Interviewer: The target is an Activator of Hsp90 ATPase homologue 1/2-like C-terminal domain-containing protein from Alphaproteobacteria.

Target sequence: MSERIEQEEIINASAADIYAALTQADIFREMTGPPAEISADEGGEFSLFGGFITGRNIELVSGVRLVQAWRSKSWDEGVYSVVLFTFEEADGKTLVKLVHTGFPVDQKPHLEEGWHKNYWSNLSQKFG

Starting nanobody, numbered sequentially: EVQLVESGGGLVQPGGSLRLSCAASGVTSSNGIMGWFRQAPGKGREFVATHTRRGGRERTNYADSVKGRFTISRDNAGNSVYLQMNSLRAEDTAVYYCLFVAYDSVRPRDDQIYWGQGTQVTVSS

In silico complex, binder last:
Amino acid sequence: MSERIEQEEIINASAADIYAALTQADIFREMTGPPAEISADEGGEFSLFGGFITGRNIELVSGVRLVQAWRSKSWDEGVYSVVLFTFEEADGKTLVKLVHTGFPVDQKPHLEEGWHKNYWSNLSQKFG
Amino acid sequence: EVQLVESGGGLVQPGGSLRLSCAASGVTSSNGIMGWFRQAPGKGREFVATHTRRGGRERTNYADSVKGRFTISRDNAGNSVYLQMNSLRAEDTAVYYCLFVAYDSVRPRDDQIYWGQGTQVTVSS
Repeated sequence: MSERIEQEEIINASAADIYAALTQADIFREMTGPPAEISADEGGEFSLFGGFITGRNIELVSGVRLVQAWRSKSWDEGVYSVVLFTFEEADGKTLVKLVHTGFPVDQKPHLEEGWHKNYWSNLSQKFG
Repeated sequence: EVQLVESGGGLVQPGGSLRLSCAASGVTSSNGIMGWFRQAPGKGREFVATHTRRGGRERTNYADSVKGRFTISRDNAGNSVYLQMNSLRAEDTAVYYCLFVAYDSVRPRDDQIYWGQGTQVTVSS
């Protein structure tokens, strides 16, 4: 049915700071560039990268986990996937793990590259 | 091995009702998110509803298209989730997939996402 993507990065910041960068619109926009709108309430909607990525925050546990119903604008109308971020802080750094599944199977190489280019690269650049 | 078994799909007339069930087996923990997505013929998969259980706290989320008509619930053990679908419309016709985001009891990095195989709902005169 669907493929899955699992990626992880060690980011030189607290889990709280990284979580804020992913859940607060002004921080996300500053980090990535394009317009971003985020409702950080459970069930709240988001629009990222100028609307190319949209979805809904299903669960928000600050500094621990973030679960999203997540889609690319390029997908057929109504197509959503599930994104899970988890955060494990140690020694002033955070291991951020991503699990992404439910996306269209043909999108896997594009999504794998996009997570690196648009998320991990920006987080690492922001936090060093 | 975790498996999700959906049931309760079928053929129903507009305005009718159905109740979907999903049971998780092979789980080590029932904490987390259970819910439903659907995929209509010729269309993409749509978020429908979720039920989150963490400790003594429970929360639900609904897509706007189903709010007021669908109700998600979860058994006391937390291993089964239900979707009561009322006032069904033709546009609710879809395969309904069960979702389980299972939280690991020790390490959040070991949380897992599981999908069911789907159950068909058809709303037709």

Designer: Every structure and binding outcome here is computed, not measured.

Interviewer: The first step pairs N31D in the binder's CDR1 with A102T in CDR3. Neither original residue has a steady target contact. What happens?

Designer: The pair ranks better and becomes the running best. D31 makes no steady contact either, but T102 forms a backbone hydrogen bond with target R65, and binder V101 settles against target L84. A better-seated CDR3 may explain the gain, though neither mutation is isolated.

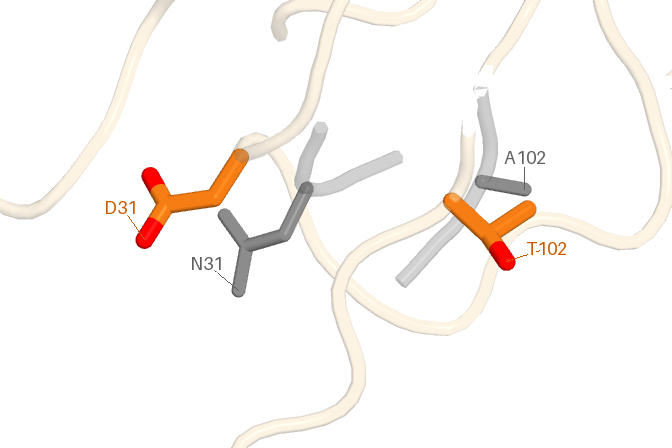
A102T and N31D, with no target residue near enough to draw; close-ups show old side chains gray, new ones orange and target residues blue. Only one of the repeated predictions is pictured each time, with dashes for its possible hydrogen bonds; a bond that most other predictions lack is treated as absent in the text.

Interviewer: R54D and T102I? R54, in CDR2, forms salt bridges with target E42 and E59 and rests against V61; T102 has that backbone bond.

Designer: Predicted affinity is much lower. D54 puts a negative charge beside target E59, and I102 loses the bond to R65. Repulsion and a displaced CDR3 could both contribute.

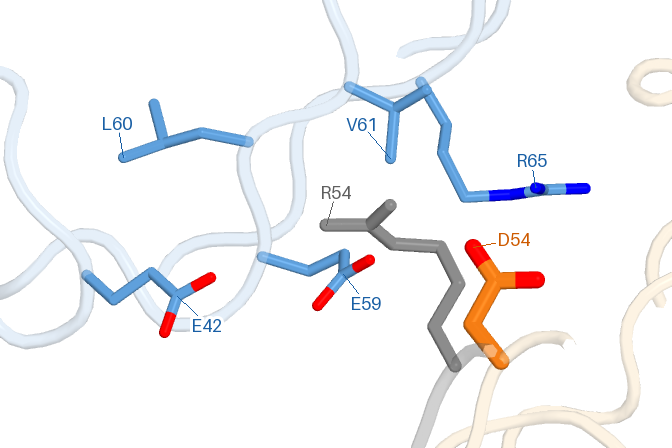
R54D with target E42, E59, V61 and R65.

Interviewer: What about R54T with D111L? R54 has the same partners, and D111, in CDR3, forms a salt bridge with target R65.

Designer: This ranks far worse, and the prediction cannot place the binder reliably. Both mutations remove charged partners for the target, but there are no dependable contacts to show which matters.

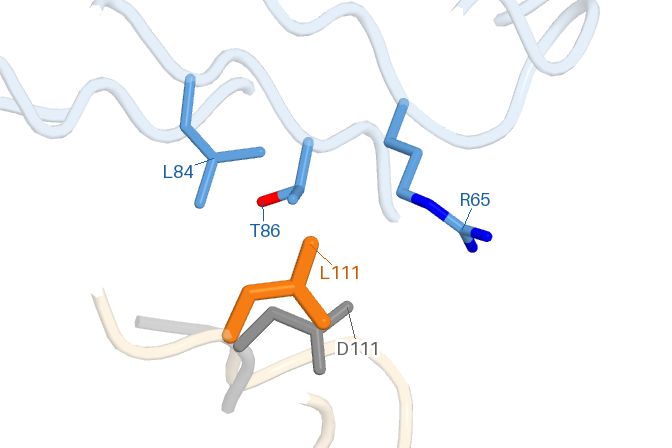
D111L with target R65, L84 and T86.

Interviewer: Next come R109A and D111G. In CDR3, R109 has a salt bridge to target E88 and a backbone bond to K97, while D111 pairs with R65.

Designer: Predicted binding is improved, so both are carried forward. A109 only grazes target T86, E88 and K97, and G111 grazes R65 and L84. Binder R107 takes over the bridge to E88. Smaller residues may let the loop rearrange, and the original bridges appear dispensable.

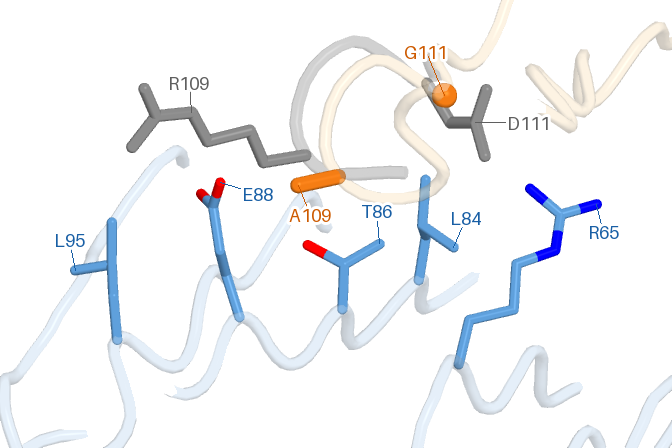
R109A and D111G with target R65, L84, T86 and E88.

Interviewer: And R107Y with G111Y, replacing that new partner of target E88 and the glycine near R65 and L84?

Designer: The design ranks far worse, with no trustworthy placement. Leucine and tyrosine at 111 have now both accompanied large drops, which suggests little room there, although each came with another mutation.

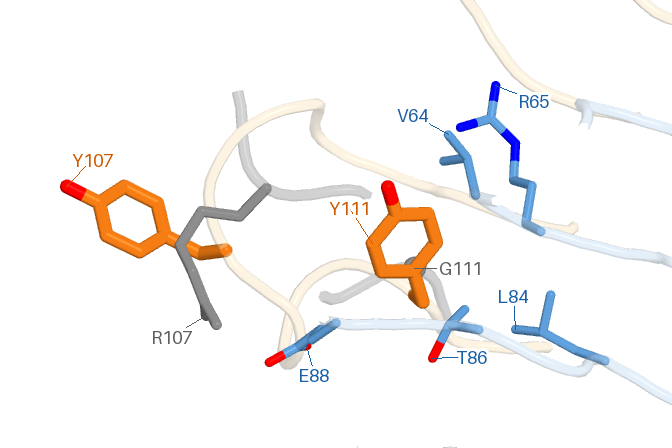
G111Y and R107Y with target R65, L84, T86 and E88.

Interviewer: How does V101I fare alone? This CDR3 valine sits against target V67 and L84.

Designer: Predicted affinity is lower. I101 makes only glancing contact with target R65, V67, V82 and L84, and binder W115 loses touch with target G102. The extra carbon probably disturbs a snug hydrophobic fit.

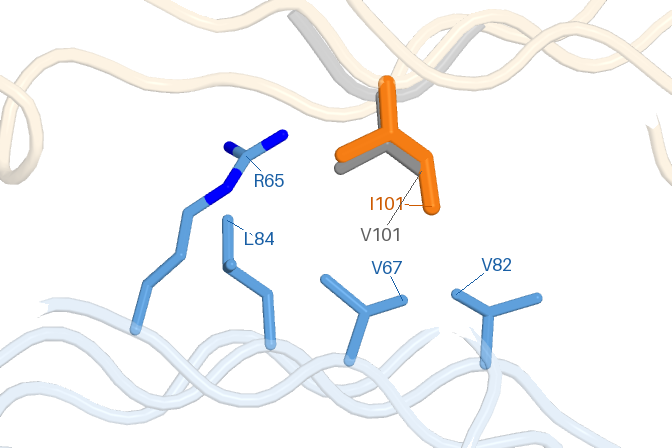
V101I with target R65, V67, V82 and L84.

Interviewer: Take A109D and I113E. A109 brushes target T86, E88 and K97. I113, in CDR3, lies against target V82, L84, V99 and T101, with a backbone bond to R4.

Designer: Predicted binding is greatly reduced. D109 has no steady contact. E113 still touches target V82 and V99 and hydrogen-bonds to T101 and the L84 backbone, but the R4 bond goes, as does binder V101's packing. Burying a charge on this hydrophobic patch likely costs more than the new bonds repay, though D109 may contribute.

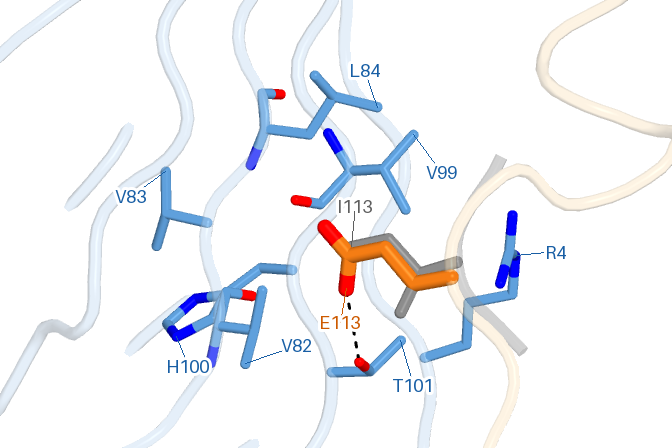
I113E with target R4, V82, L84, V99 and T101.

Interviewer: Back in CDR1, I33 rests on target I58 and V67. What does I33R do?

Designer: It ranks far worse. R33 gains a salt bridge to target E42 and bonds to the I58 backbone, but leaves V67. Binder R59 and Y62 also lose hydrogen bonds to the target. A long, charged side chain seems ill suited to this nonpolar spot.

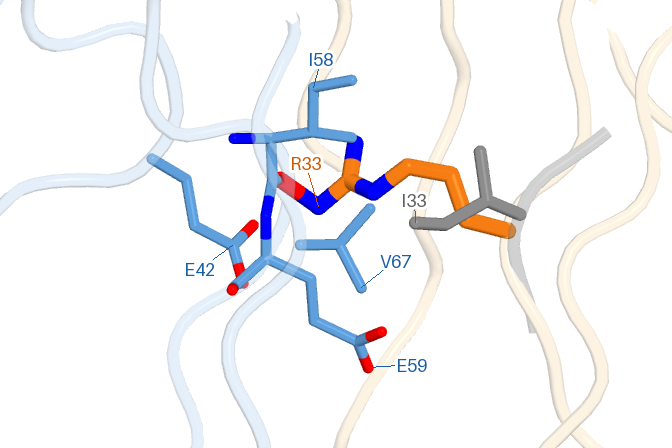
I33R with target E42, I58, E59 and V67.

Interviewer: Y103Q and A109Q, both in CDR3? Y103 leans on target R65, and A109 has its light contacts around E88.

Designer: Predicted affinity is lower. Q103 still meets target R65, and Q109 adds a hydrogen bond to E88, so the contacts don't explain the drop.

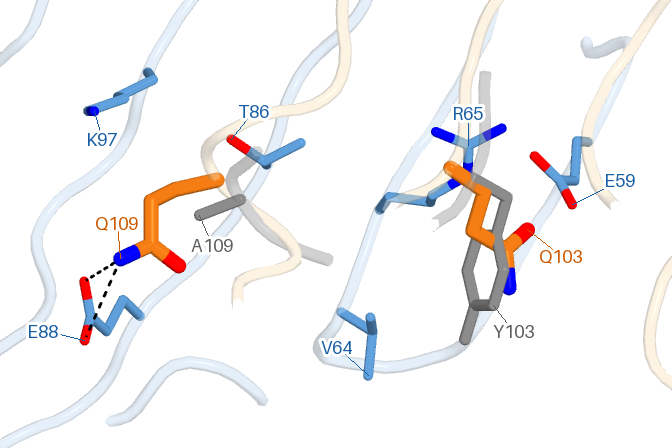
A109Q and Y103Q with target R65, T86, E88 and K97.

Interviewer: And I33V, at the residue touching target I58 and V67?

Designer: It ranks better and is the new running best. V33 keeps both contacts and adds target E59. Binder T52 gains a hydrogen bond to the target's I58 backbone, and binder Q112 one to R4. Losing one carbon plausibly lets the surfaces sit closer while keeping the site hydrophobic.

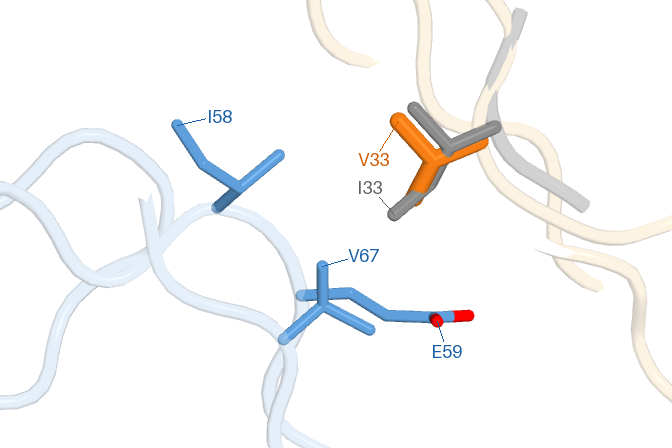
I33V with target I58, E59 and V67.

Interviewer: What of R54M with Y103N? By now R54 only rests against target V61, and Y103 against R65.

Designer: Predicted binding is essentially unchanged, so the running best stays. M54 skims target E42, E59 and V61, and N103 keeps the R65 contact. Neither the positive charge nor the aromatic ring looks essential in this design.

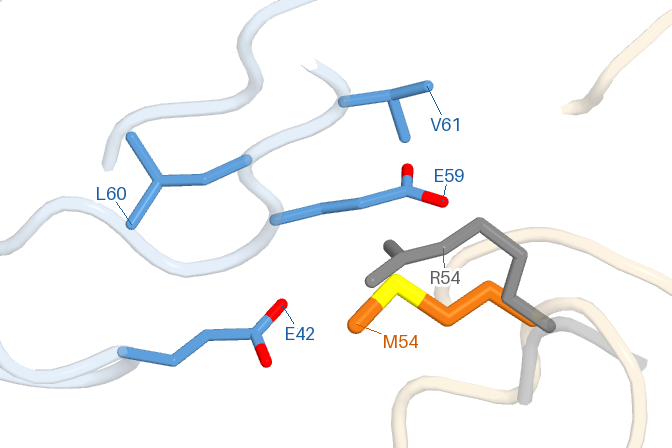
R54M with target E42, E59 and V61.

Interviewer: D110N changes a CDR3 residue that just brushes target K97. Any effect?

Designer: It ranks about level and is not kept. N110 has no steady contact, suggesting that the aspartate contributes little.

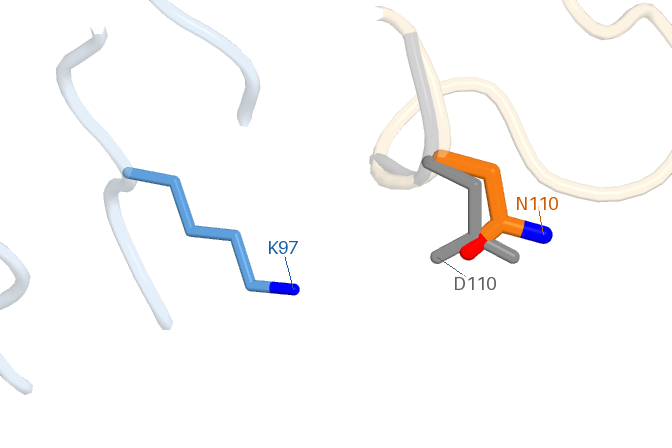
D110N with target K97.

Interviewer: How about R59Y and R107Y? R59, in CDR2, touches target E42 and bonds to its backbone. R107 bridges to target E88 but sits near the positive K97.

Designer: Predicted affinity is about the same, and neither is adopted. Y59 still touches target E42, while Y107 has no steady partner. Losing the bridge may be offset by relief from repulsion. Tolerance of R107Y here also points toward G111Y as the earlier problem.

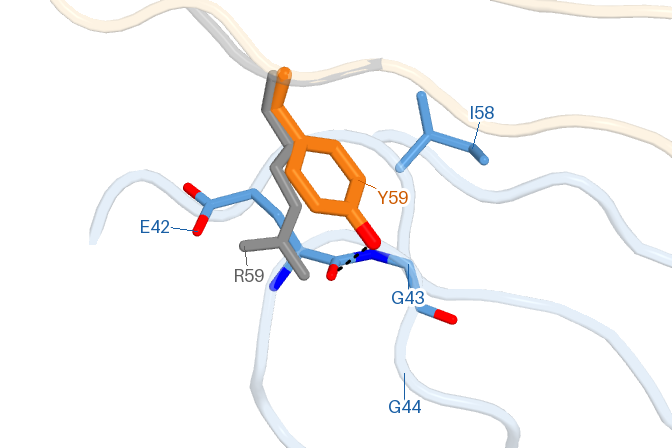
R59Y with target E42, G43 and I58.

Interviewer: Then I113Y, where the isoleucine covers target V82, L84, V99 and T101 and bonds to R4 through its backbone?

Designer: Predicted binding is sharply reduced, and no reliable complex emerges. The ring is probably too bulky. Together with the glutamate result, this suggests a site suited to a compact aliphatic residue.

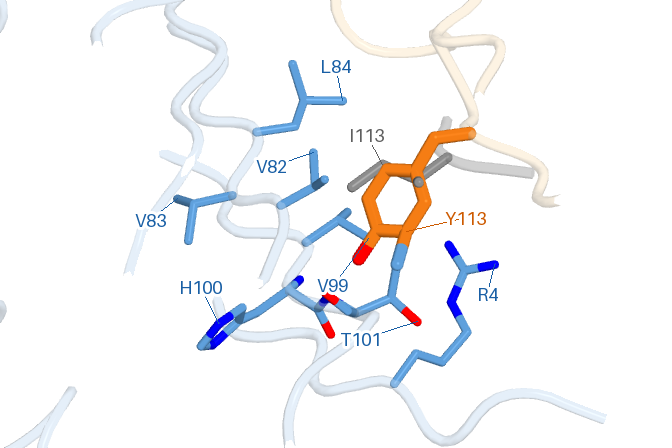
I113Y with target R4, V82, L84, V99 and T101.

Interviewer: R53N and T102K? R53, in CDR2, grazes target E59, and T102 holds its backbone bond to R65.

Designer: The pair ranks far worse. N53 has no steady contact, and K102 loses the bond and only skims target L84. Binder P108 and A109 gain backbone bonds, but V33 leaves target V67. Both replacements of T102 lose the R65 bond, so threonine may support the loop's shape, though neither came alone.

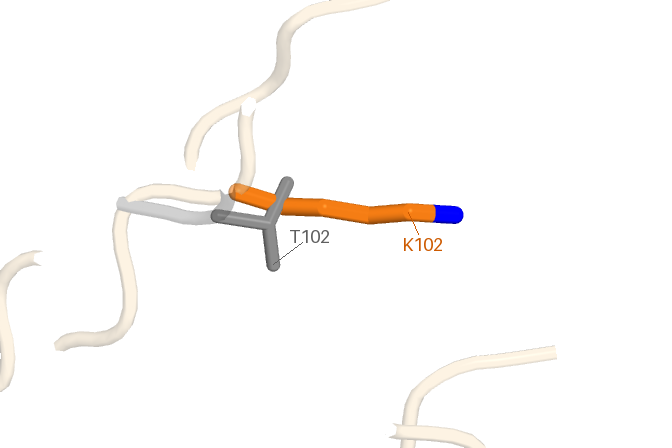
T102K, with no target residue near enough to draw.

Interviewer: What about V33L, given that the valine touches target I58, E59 and V67?

Designer: Predicted affinity is lower. L33 retains only target I58, and binder T50, T52 and N61 all lose their contacts with that residue. Leucine's longer, differently branched shape probably pushes the neighboring surface away.

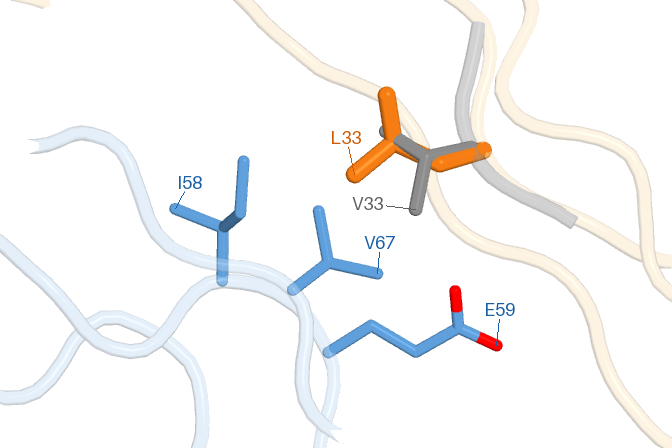
V33L with target I58, E59 and V67.

Interviewer: Which design comes out best overall?

Designer: The one carrying N31D, I33V, A102T, R109A and D111G. It ranks far better than the start, and its interface is confidently predicted.

Final sequence: EVQLVESGGGLVQPGGSLRLSCAASGVTSSDGVMGWFRQAPGKGREFVATHTRRGGRERTNYADSVKGRFTISRDNAGNSVYLQMNSLRAEDTAVYYCLFVTYDSVRPADGQIYWGQGTQVTVSS

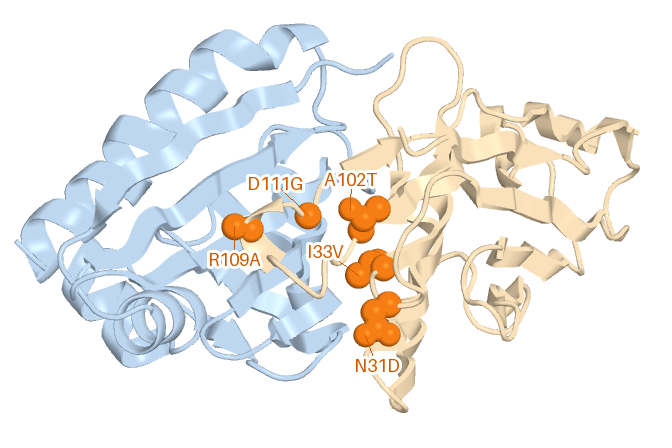
The final complex, with target pale blue, binder pale orange and side chains that differ from the start as orange spheres.

Interviewer: What does this target want from a binder?

Designer: The predictions favor closely fitted hydrophobic side chains on its strands: binder V33 against target I58 and V67, V101 against V67 and L84, and I113 against V82, L84, V99 and T101. Framework F37, F47 and W115 cover the area around target Y80 and V82, though they were never varied. Backbone hydrogen bonds to target R4, R65 and Y80 complete the fit.

With less certainty, since the mutations came in pairs, they favor threonine at binder 102 and small residues at 109 and 111. Positions 54, 59, 103, 107 and 110 tolerate some substitutions. Avoid extra bulk at 33, 101, 113 and probably 111, charges on the hydrophobic patches, and an acidic residue beside target E59. A new salt bridge or hydrogen bond does not appear to repay disturbed packing.